A nanobody against a bacterial DUF3969 family protein

The starting design was a nanobody of 115 residues, set against a largely helical face of a bacterial DUF3969 family protein. Nothing here was measured experimentally: the structures and the effects on binding are all computational predictions.

The target sequence: MKISINADDLDQFKFFLNTLLLGGVTALLQKKANIDDIEYLMFGPKSIELLKLIPVEPVYSDLIHQGTEIEDIASLLPGELNNYLESLQEAILHNYQSISLSKQDPVKITLFFDKTEYLVK

The starting binder: QVQLQESGGGLVQAGGSLRLSCAVSGITDGKYSIYWYRQAPGKQRELVAIIIRNGTTLYADSAKGRFTISRDNTKNTVYLQMDNLKPEDTAVYYCNAKHLGRHYWGQGTQVTVSS

Folding the sequences together gives this model.
């Protein structure tokens, strides 16, 4: 299964990305997702490479880089993990202030599913 | 090639202070985190402090209130200020850089605290 995302402009892309990051960090704070799964999904080298291709503010790539530290903090300083995750969540929530969605044009993020690619082998 | 060089270790009396340095070369984007570890004879290596690339600092319980990690971007160097040193702080101190998901180690610097 392949999921494709099409955003009409950079503000719609930033809204999607920021909301995805918020969901991931919140799931970690609520202990509803594993660190390894969230890091693989959004805090890995592929996400860093993707943001090099898209002209968004450095704060988004900085959040991805900060997210790459989560596993190390969890293993080495477990008592600091919740505070670190809360600081990430606060930074992500703050980013909504810099995202300008048009009231006349709804956010158009289209999810495409290709069931033939679900059969990987 | 990424290289880390620790310095500033030595012999100091209990209650004294030392400042360790970790000079970083081979990372040109300045976008790395530094982890300070220490290892006493016969013990496992333990984390002391972290400075994340955005300047956030985190400390092990043994270091809180006595140790301060900081960064000088103009010198590409990270410091560990160690105050009120105790004999149990005697160890080899290592810096470790995390850059693009990879870890790089220095060779370590000896800190010896006499009573």
């Amino acid at each position: 299964m392949k999921i494709s995302i099409n955003a009409d402009d950079l503000d719609q892309f930033k809204f999607f990305l920021n909301t995805l990051l918020l969901g991931g960090v919140t799931a970690l704070l609520q202990k509803k997702a594993n660190i390894d799964d969230i890091e693989y999904l959004m805090f890995g080298p592929k996400s860093i490479e993707l943001l090099k291709l898209i002209p968004v503010e450095p704060v988004y790539s900085d959040l991805i880089h900060q997210g790459t530290e989560i596993e190390d903090i969890a293993s080495l300083l477990p008592g600091e993990l919740n505070n670190y995750l809360e600081s990430l969540q606060e930074a992500i929530l703050h980013n909504y202030q810099s995202i300008s969605l048009s009231k006349q044009d709804p956010v158009k993020i289209t999810l495409f599913f290709d069931k033939t690619e679900y059969l990987v082998k | 090639q990424v290289q880390l060089q620790e310095s500033g270790g030595g012999l100091v009396q209990a209650g004294g202070s030392l400042r360790l340095s970790c000079a970083v070369s081979g990372i040109t984007d300045g976008k790395y985190s530094i982890y300070w570890y220490r290892q006493a004879p016969g013990k496992q290596r333990e984390l002391v402090a972290i400075i994340i690339r955005n300047g956030t600092t985190l400390y092990a319980d043994s270091a809180k209130g006595r140790f301060t990690i900081s960064r000088d971007n103009t010198k590409n160097t990270v410091y560990l200020q160690m105050d009120n040193l105790k004999p149990e702080d005697t160890a080899v101190y290592y810096c470790n850089a995390k850059h693009l998901g990879r870890h790089y180690w220095g060779q370590g610097t000896q800190v010896t605290v006499s009573s």

Residues are numbered sequentially along each chain, without an antibody numbering scheme. The binder's S33 and Y35 in CDR1 and K98 in CDR3 gathered around the target's acidic E69 and D72. In CDR2, I52 lay against target E69, while R53 and N54 reached target D62, H65 and Q66. The binder's L47, I50 and L58 covered a hydrophobic patch made of target I73, L76 and L77, and its framework K64 formed a salt bridge with target E80.

The first trial was L58->N in the binder's CDR2, where the leucine had rested against target I73, L77 and E80. Predicted binding was far worse than that of the starting design. No reliable pose emerged, and the likely reason is that a small polar amide makes a poor cover for hydrophobic side chains.

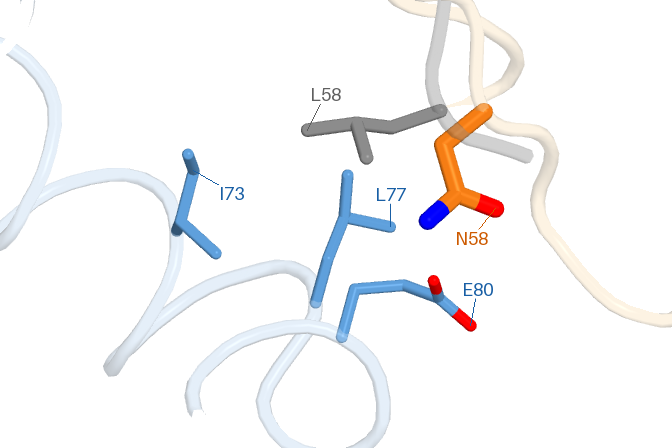
L58->N beside target I73, L77 and E80, with the old side chain in gray, the new one in orange and target residues in blue. Only one of the repeated predictions is pictured each time, with dashes for its possible hydrogen bonds; a bond that most other predictions lack is treated as absent in the text.

The second trial made Y35->E in CDR1. The tyrosine had hydrogen-bonded to target E69 and D72 and leaned on D72 and L76. The modelled interface became much weaker, and the binder could not be placed with confidence. Glutamate probably brought negative charge too near the acids while giving up the ring's packing.

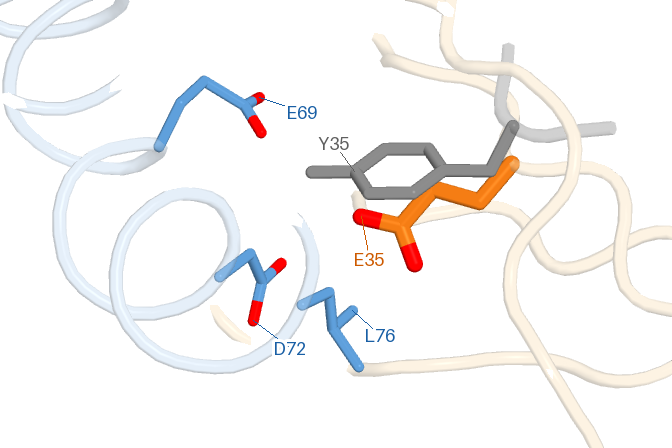
Y35->E with target E69, D72 and L76.

The third trial combined Y35->K, at that same tyrosine, with K98->H. The CDR3 lysine had formed salt bridges with target E69 and D72 and a hydrogen bond to the backbone of T68. The predicted outcome was a loss of affinity. K35 took up salt bridges with both acids but missed L76, while H98 touched T68 and hydrogen-bonded to E69 without bridging to either acid. Complementary charge at 35 apparently could not make up for what the pair gave away, though their separate costs are unknown.

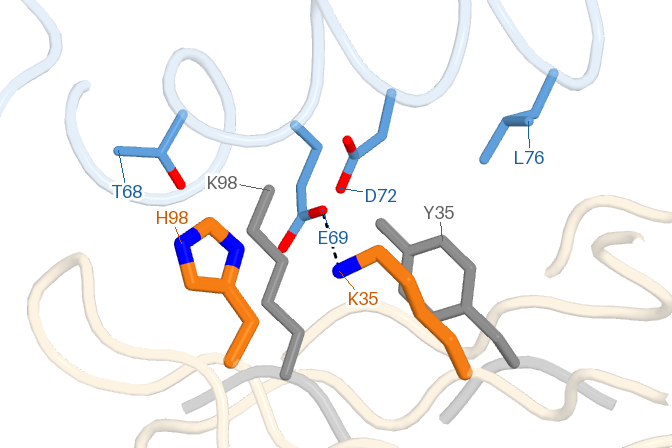
Y35->K and K98->H with target T68, E69, D72 and L76.

The fourth trial, S33->G, removed the CDR1 hydroxyl that had hydrogen-bonded to target E69. Affinity was expected to decrease. The pose was uncertain, so one can only infer that the lost bond, or the looser backbone that glycine allows, mattered.

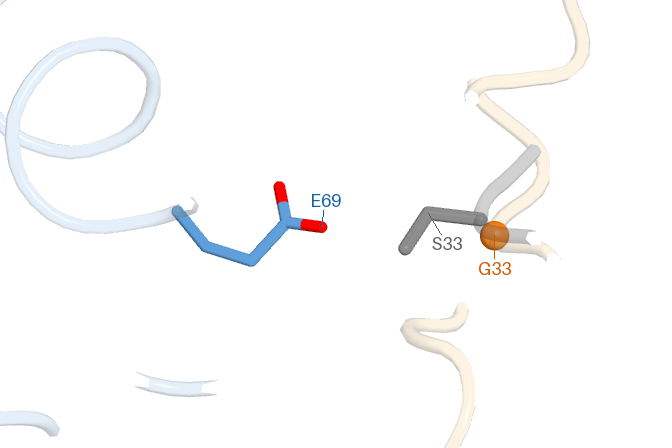
S33->G with target E69.

The fifth trial paired S33->V with I50->F, replacing the serine bonded to target E69 and the CDR2 isoleucine that lay against L77. Computed affinity turned out much lower, with no dependable pose. Valine cannot donate a side-chain hydrogen bond and phenylalanine may have crowded the patch, but neither could be singled out.

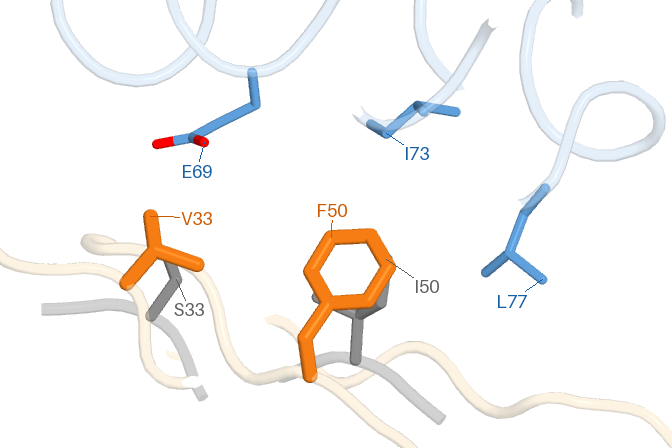
S33->V and I50->F with target E69, I73 and L77.

The sixth trial was L100->D in CDR3, where the leucine had only grazed target H65. Predicted binding was on par with that of the best design so far, still the starting one. The aspartate formed a salt bridge with target K52, while binder L58 lost touch with L77. An exposed salt bridge may gain little over contact with water. The mutation was not kept.

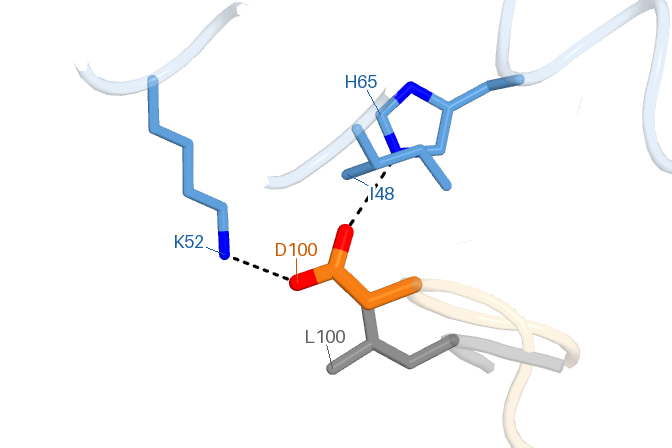
L100->D with target I48, K52 and H65.

The seventh trial made N54->T in CDR2, where the asparagine had touched and hydrogen-bonded to target Q66. The modelled interface became neither stronger nor weaker. Threonine preserved that bond and also touched D62, although binder R53 lost its bond to H65 and L58 traded L77 for Y84. One small polar residue seemed about as good as the other, and the asparagine stayed.

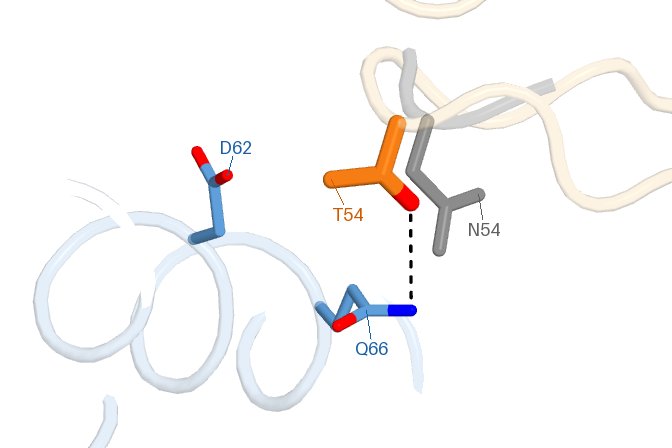
N54->T with target D62 and Q66.

The eighth trial, I52->Q, changed the CDR2 isoleucine that had rested on target E69. The prediction was a gain of affinity. Glutamine hydrogen-bonded to target Q66, E69 and Y84, and binder L58 also reached Y84, although I50 let go of L77 and N54 of Q66. An amide can both donate and accept hydrogen bonds, which probably suited these polar surroundings better than a hydrocarbon did. This became the best design so far.

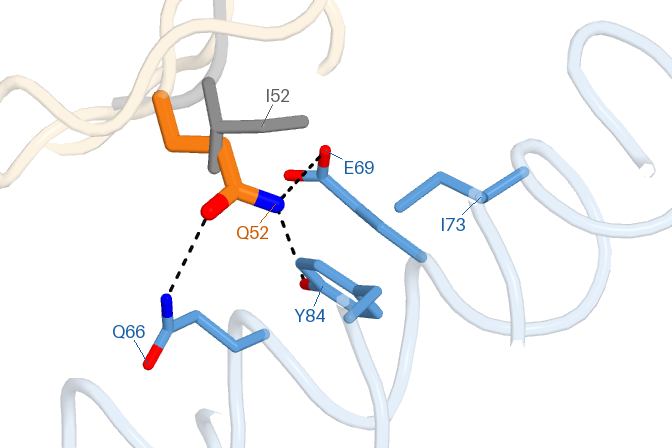
I52->Q with target Q66, E69, I73 and Y84.

The ninth trial, on that new background, was Y35->L. The tyrosine still bonded to target E69 and D72 and lay against both of them and L76. Affinity was expected to fall sharply, and no trustworthy pose was found. Leucine offers a hydrophobic surface but nothing to bond with the acids, which suggests that packing alone was not enough here.

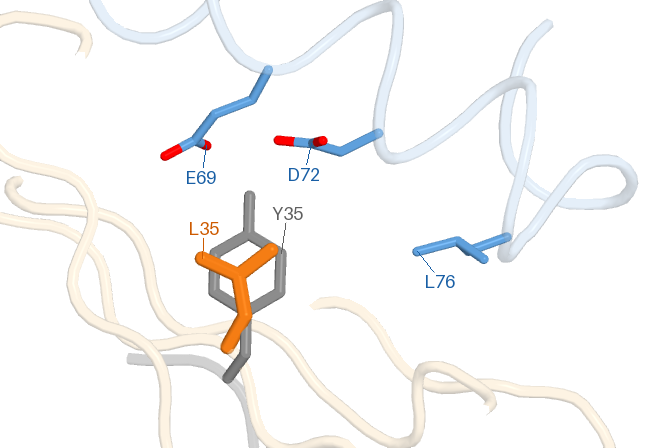
Y35->L with target E69, D72 and L76.

The tenth trial combined K31->R in CDR1 with L100->V in CDR3. The lysine had made no lasting contact, and the leucine now just brushed target I48. Computed affinity turned out higher. R31 formed a salt bridge with target D62, hydrogen-bonded to S61 and lay against H65, while V100 barely met P45. Binder T56 gained a bond to Q66, and R53 stopped resting on H65. The arginine's reach and broad charged head offer a plausible explanation, but neither mutation was tried alone. Both were carried forward.

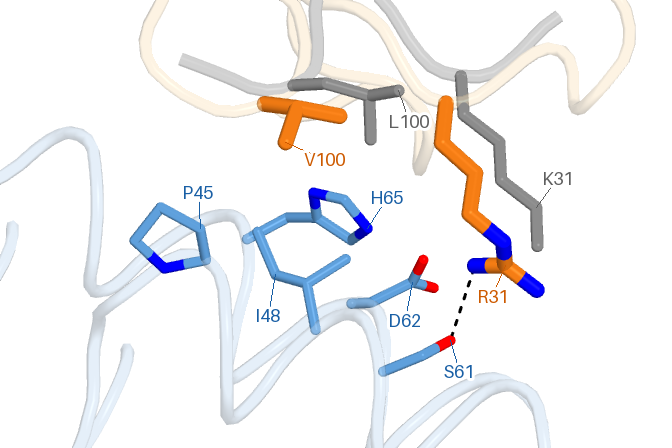
K31->R and L100->V with target P45, I48, S61, D62 and H65.

The eleventh trial was Y32->F, at a CDR1 residue with no persistent target contact. Predicted binding matched that of the best design so far. Phenylalanine made no steady contact either, so the hydroxyl presumably had little part in the interface. The tyrosine was retained.

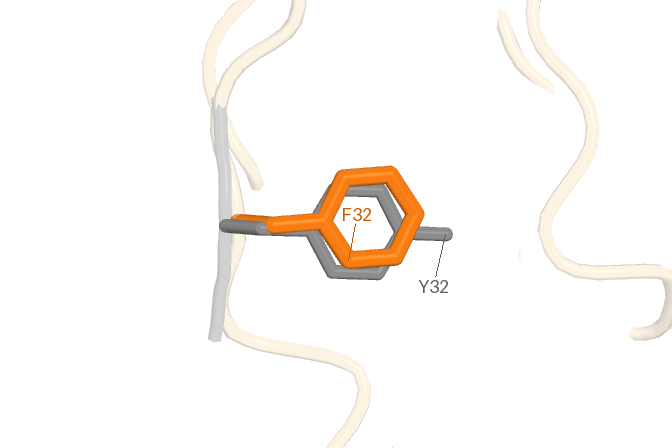
Y32->F, with no target residue near enough to draw.

The twelfth trial made D29->E in CDR1, where the aspartate had formed a salt bridge with target K52. The modelled interface was about as strong as before. The longer glutamate lost the bridge, while binder R53 regained contact with H65 and Q52 stopped packing against Q66. The bridge may have been worth little, or the shifts may have cancelled. The mutation was dropped.

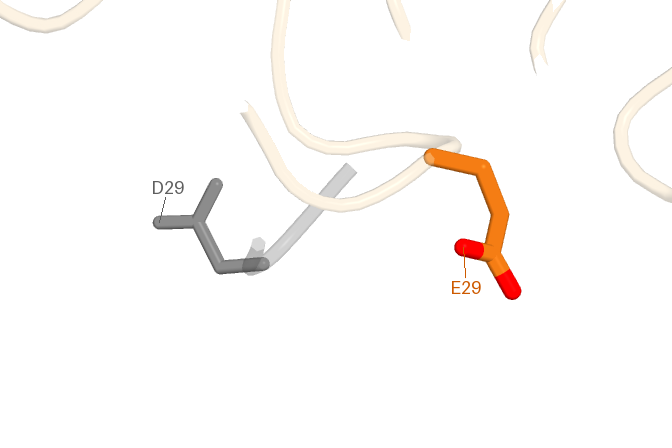
D29->E, with the old binder laid onto the new pose and no target residue near enough to draw.

The thirteenth trial was R53->P in CDR2. By then the arginine made only glancing contact with target D62. The predicted outcome was a gain of affinity. Proline settled against target H65 and binder S33 gained a hydrogen bond to that histidine, although Q52 no longer packed on E69 and T56 lost its bond to Q66. With R31 already serving D62, the arginine was probably dispensable, and proline may have steadied the loop. This became the best design so far.

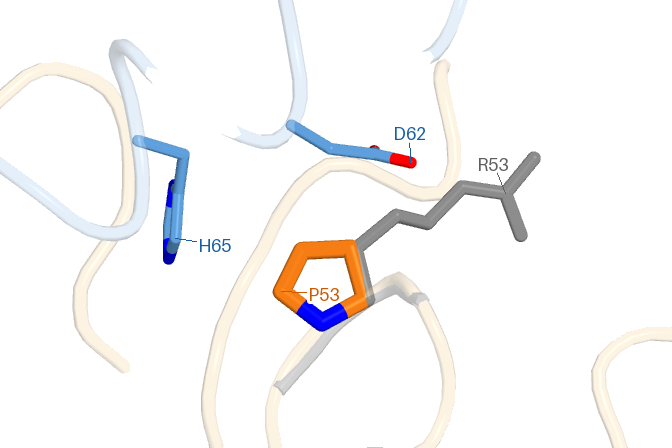
R53->P with target D62 and H65.

The fourteenth trial made I50->L in CDR2, where the isoleucine now only skimmed target I73 and L77. Affinity was expected to stay put. Leucine skimmed the same residues, as one might expect from a side chain of the same size and character, and it was not adopted.

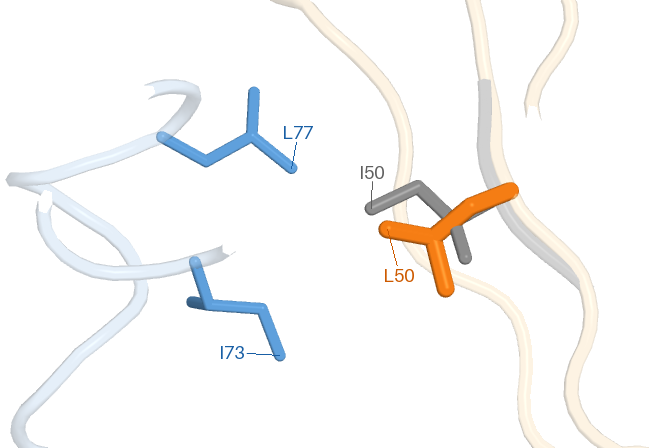
I50->L with target I73 and L77.

The fifteenth trial paired S33->T with L58->M. The serine had hydrogen-bonded to target H65 and E69, and the leucine had covered I73, L77 and Y84. Computed affinity turned out far lower. Threonine kept the bonds and added packing against E69, while methionine reached I73 and Y84 but not L77. Binder L47 also lost L76, and N54 lost D62. Poorer cover of the hydrophobic patch or crowding by threonine's methyl group could have been responsible, and the trial did not separate them.

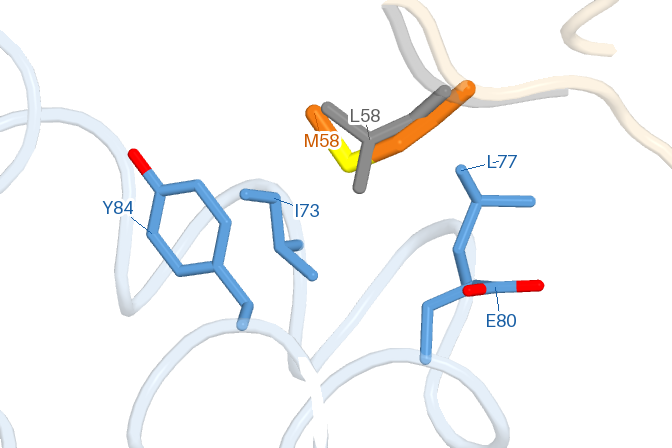
L58->M with target I73, L77, E80 and Y84.

The sixteenth trial was S33->E alone, at the serine bonded to target H65 and E69. Predicted binding was much worse than that of the best design so far. Glutamate still bonded to H65 but put its negative charge close to E69. Despite some gains elsewhere, binder Y35 stopped packing on E69 and D72, and framework Y37 lost its contact with L76. Repulsion and added bulk probably disturbed the neighbouring fit.

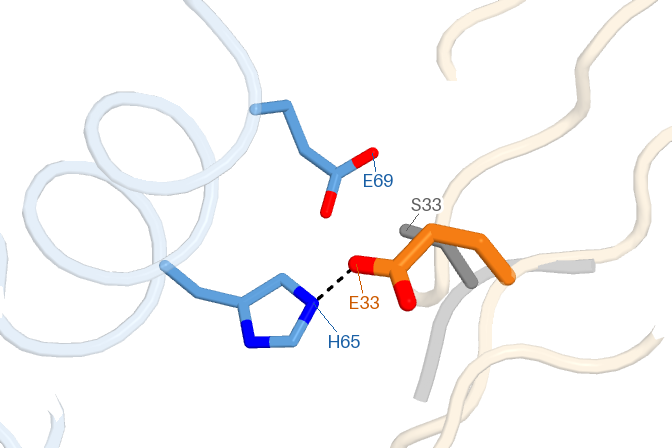
S33->E with target H65 and E69.

The seventeenth trial, Q52->I, restored the original residue in place of the glutamine bonded to target Q66, E69 and Y84. The modelled interface became far weaker. Isoleucine lay against E69 and Y84 without hydrogen bonds, and binder S33 and P53 both lost H65, although R31 and N54 picked up contacts. Read alongside the eighth trial, this suggests that the amide's bonds helped hold this part of the interface together.

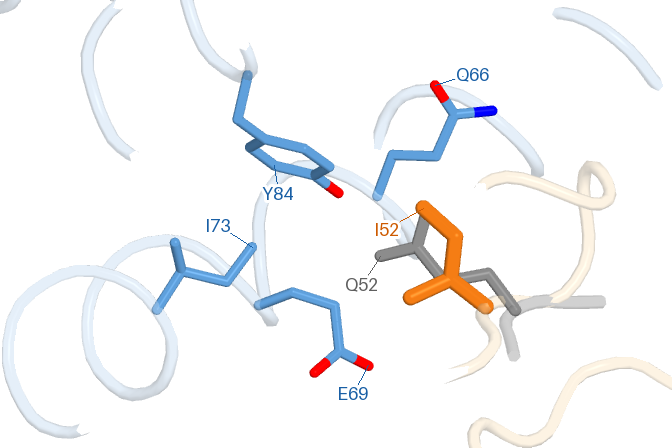
Q52->I with target Q66, E69, I73 and Y84.

The eighteenth trial combined R31->Y with S33->K in CDR1. The arginine had touched target S61 and bridged to D62, and the serine had bonded to H65 and E69. The prediction was a large loss of affinity, with no convincing pose. Tyrosine cannot form the salt bridge, and lysine, though opposite in charge to E69, may have been too long for the serine's place. Either or both could explain the result.

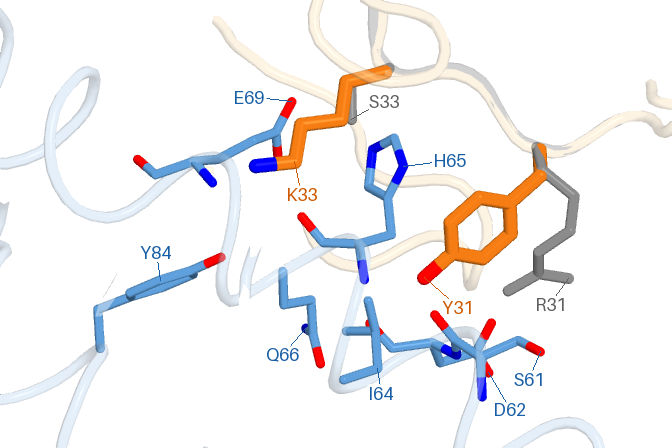
R31->Y and S33->K, with the variant laid onto the earlier design's pose, near target S61, D62, H65 and E69.

The nineteenth trial made Y35->H and Q52->R together. The tyrosine had spanned target E69, D72 and L76, and the glutamine had linked Q66, E69 and Y84. Affinity was expected to drop steeply, and the binder found no well-defined position. Histidine is shorter than tyrosine, and arginine is bulkier than glutamine and a poor hydrogen-bond acceptor, so either may have broken the polar network.

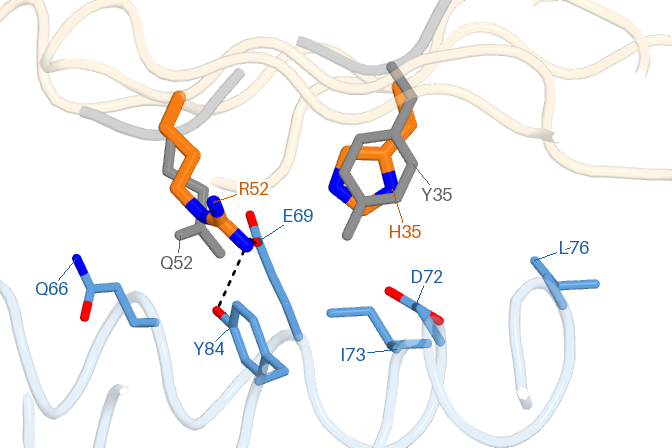
Y35->H and Q52->R with target Q66, E69, D72, L76 and Y84.

The best design overall was the one from the thirteenth trial, carrying K31->R, I52->Q, R53->P and L100->V. It was predicted to bind far better than the start, with a confidently modelled interface.

Its sequence: QVQLQESGGGLVQAGGSLRLSCAVSGITDGRYSIYWYRQAPGKQRELVAIIQPNGTTLYADSAKGRFTISRDNTKNTVYLQMDNLKPEDTAVYYCNAKHVGRHYWGQGTQVTVSS

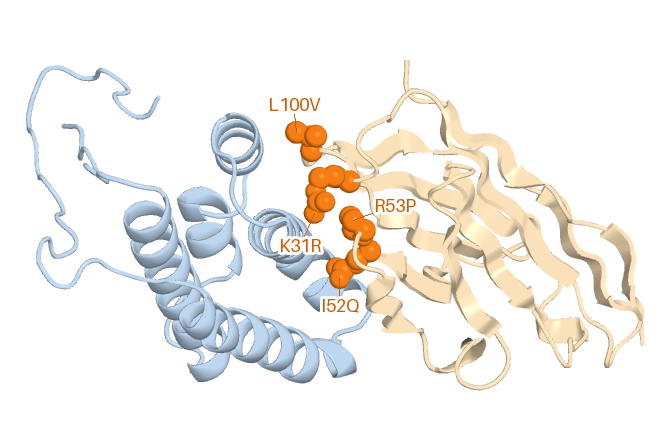
The whole final complex, with the target in pale blue, the binder in pale orange and the side chains that differ from the start as orange spheres.

For this target, the predictions favor a binder that surrounds target E69 with well-fitted hydrogen-bonding groups. That means a small serine at binder position 33 for target H65 and E69, a tyrosine at 35 that bonds to E69 and D72 while reaching L76, and a glutamine at 52 linking Q66, E69 and Y84. Beside this polar centre they favor hydrophobic cover for target I73, L76 and L77, supplied by binder L58, L47 and Y37, and a proline at 53 against target H65. The best design also met target D62, D72 and E80 with binder R31, K98 and K64, and target P45 and I48 with V100, though the separate worth of these was not established.

The predictions argue against acidic residues at binder 33 or 35, a purely hydrophobic one at 35 or 52, glycine at 33 and a small polar residue at 58. Adding positive charge near the target's acids was no shortcut in the combinations tried. Conservative swaps at binder 29, 32, 50 and 54, and even an aspartate at 100, made little predicted difference.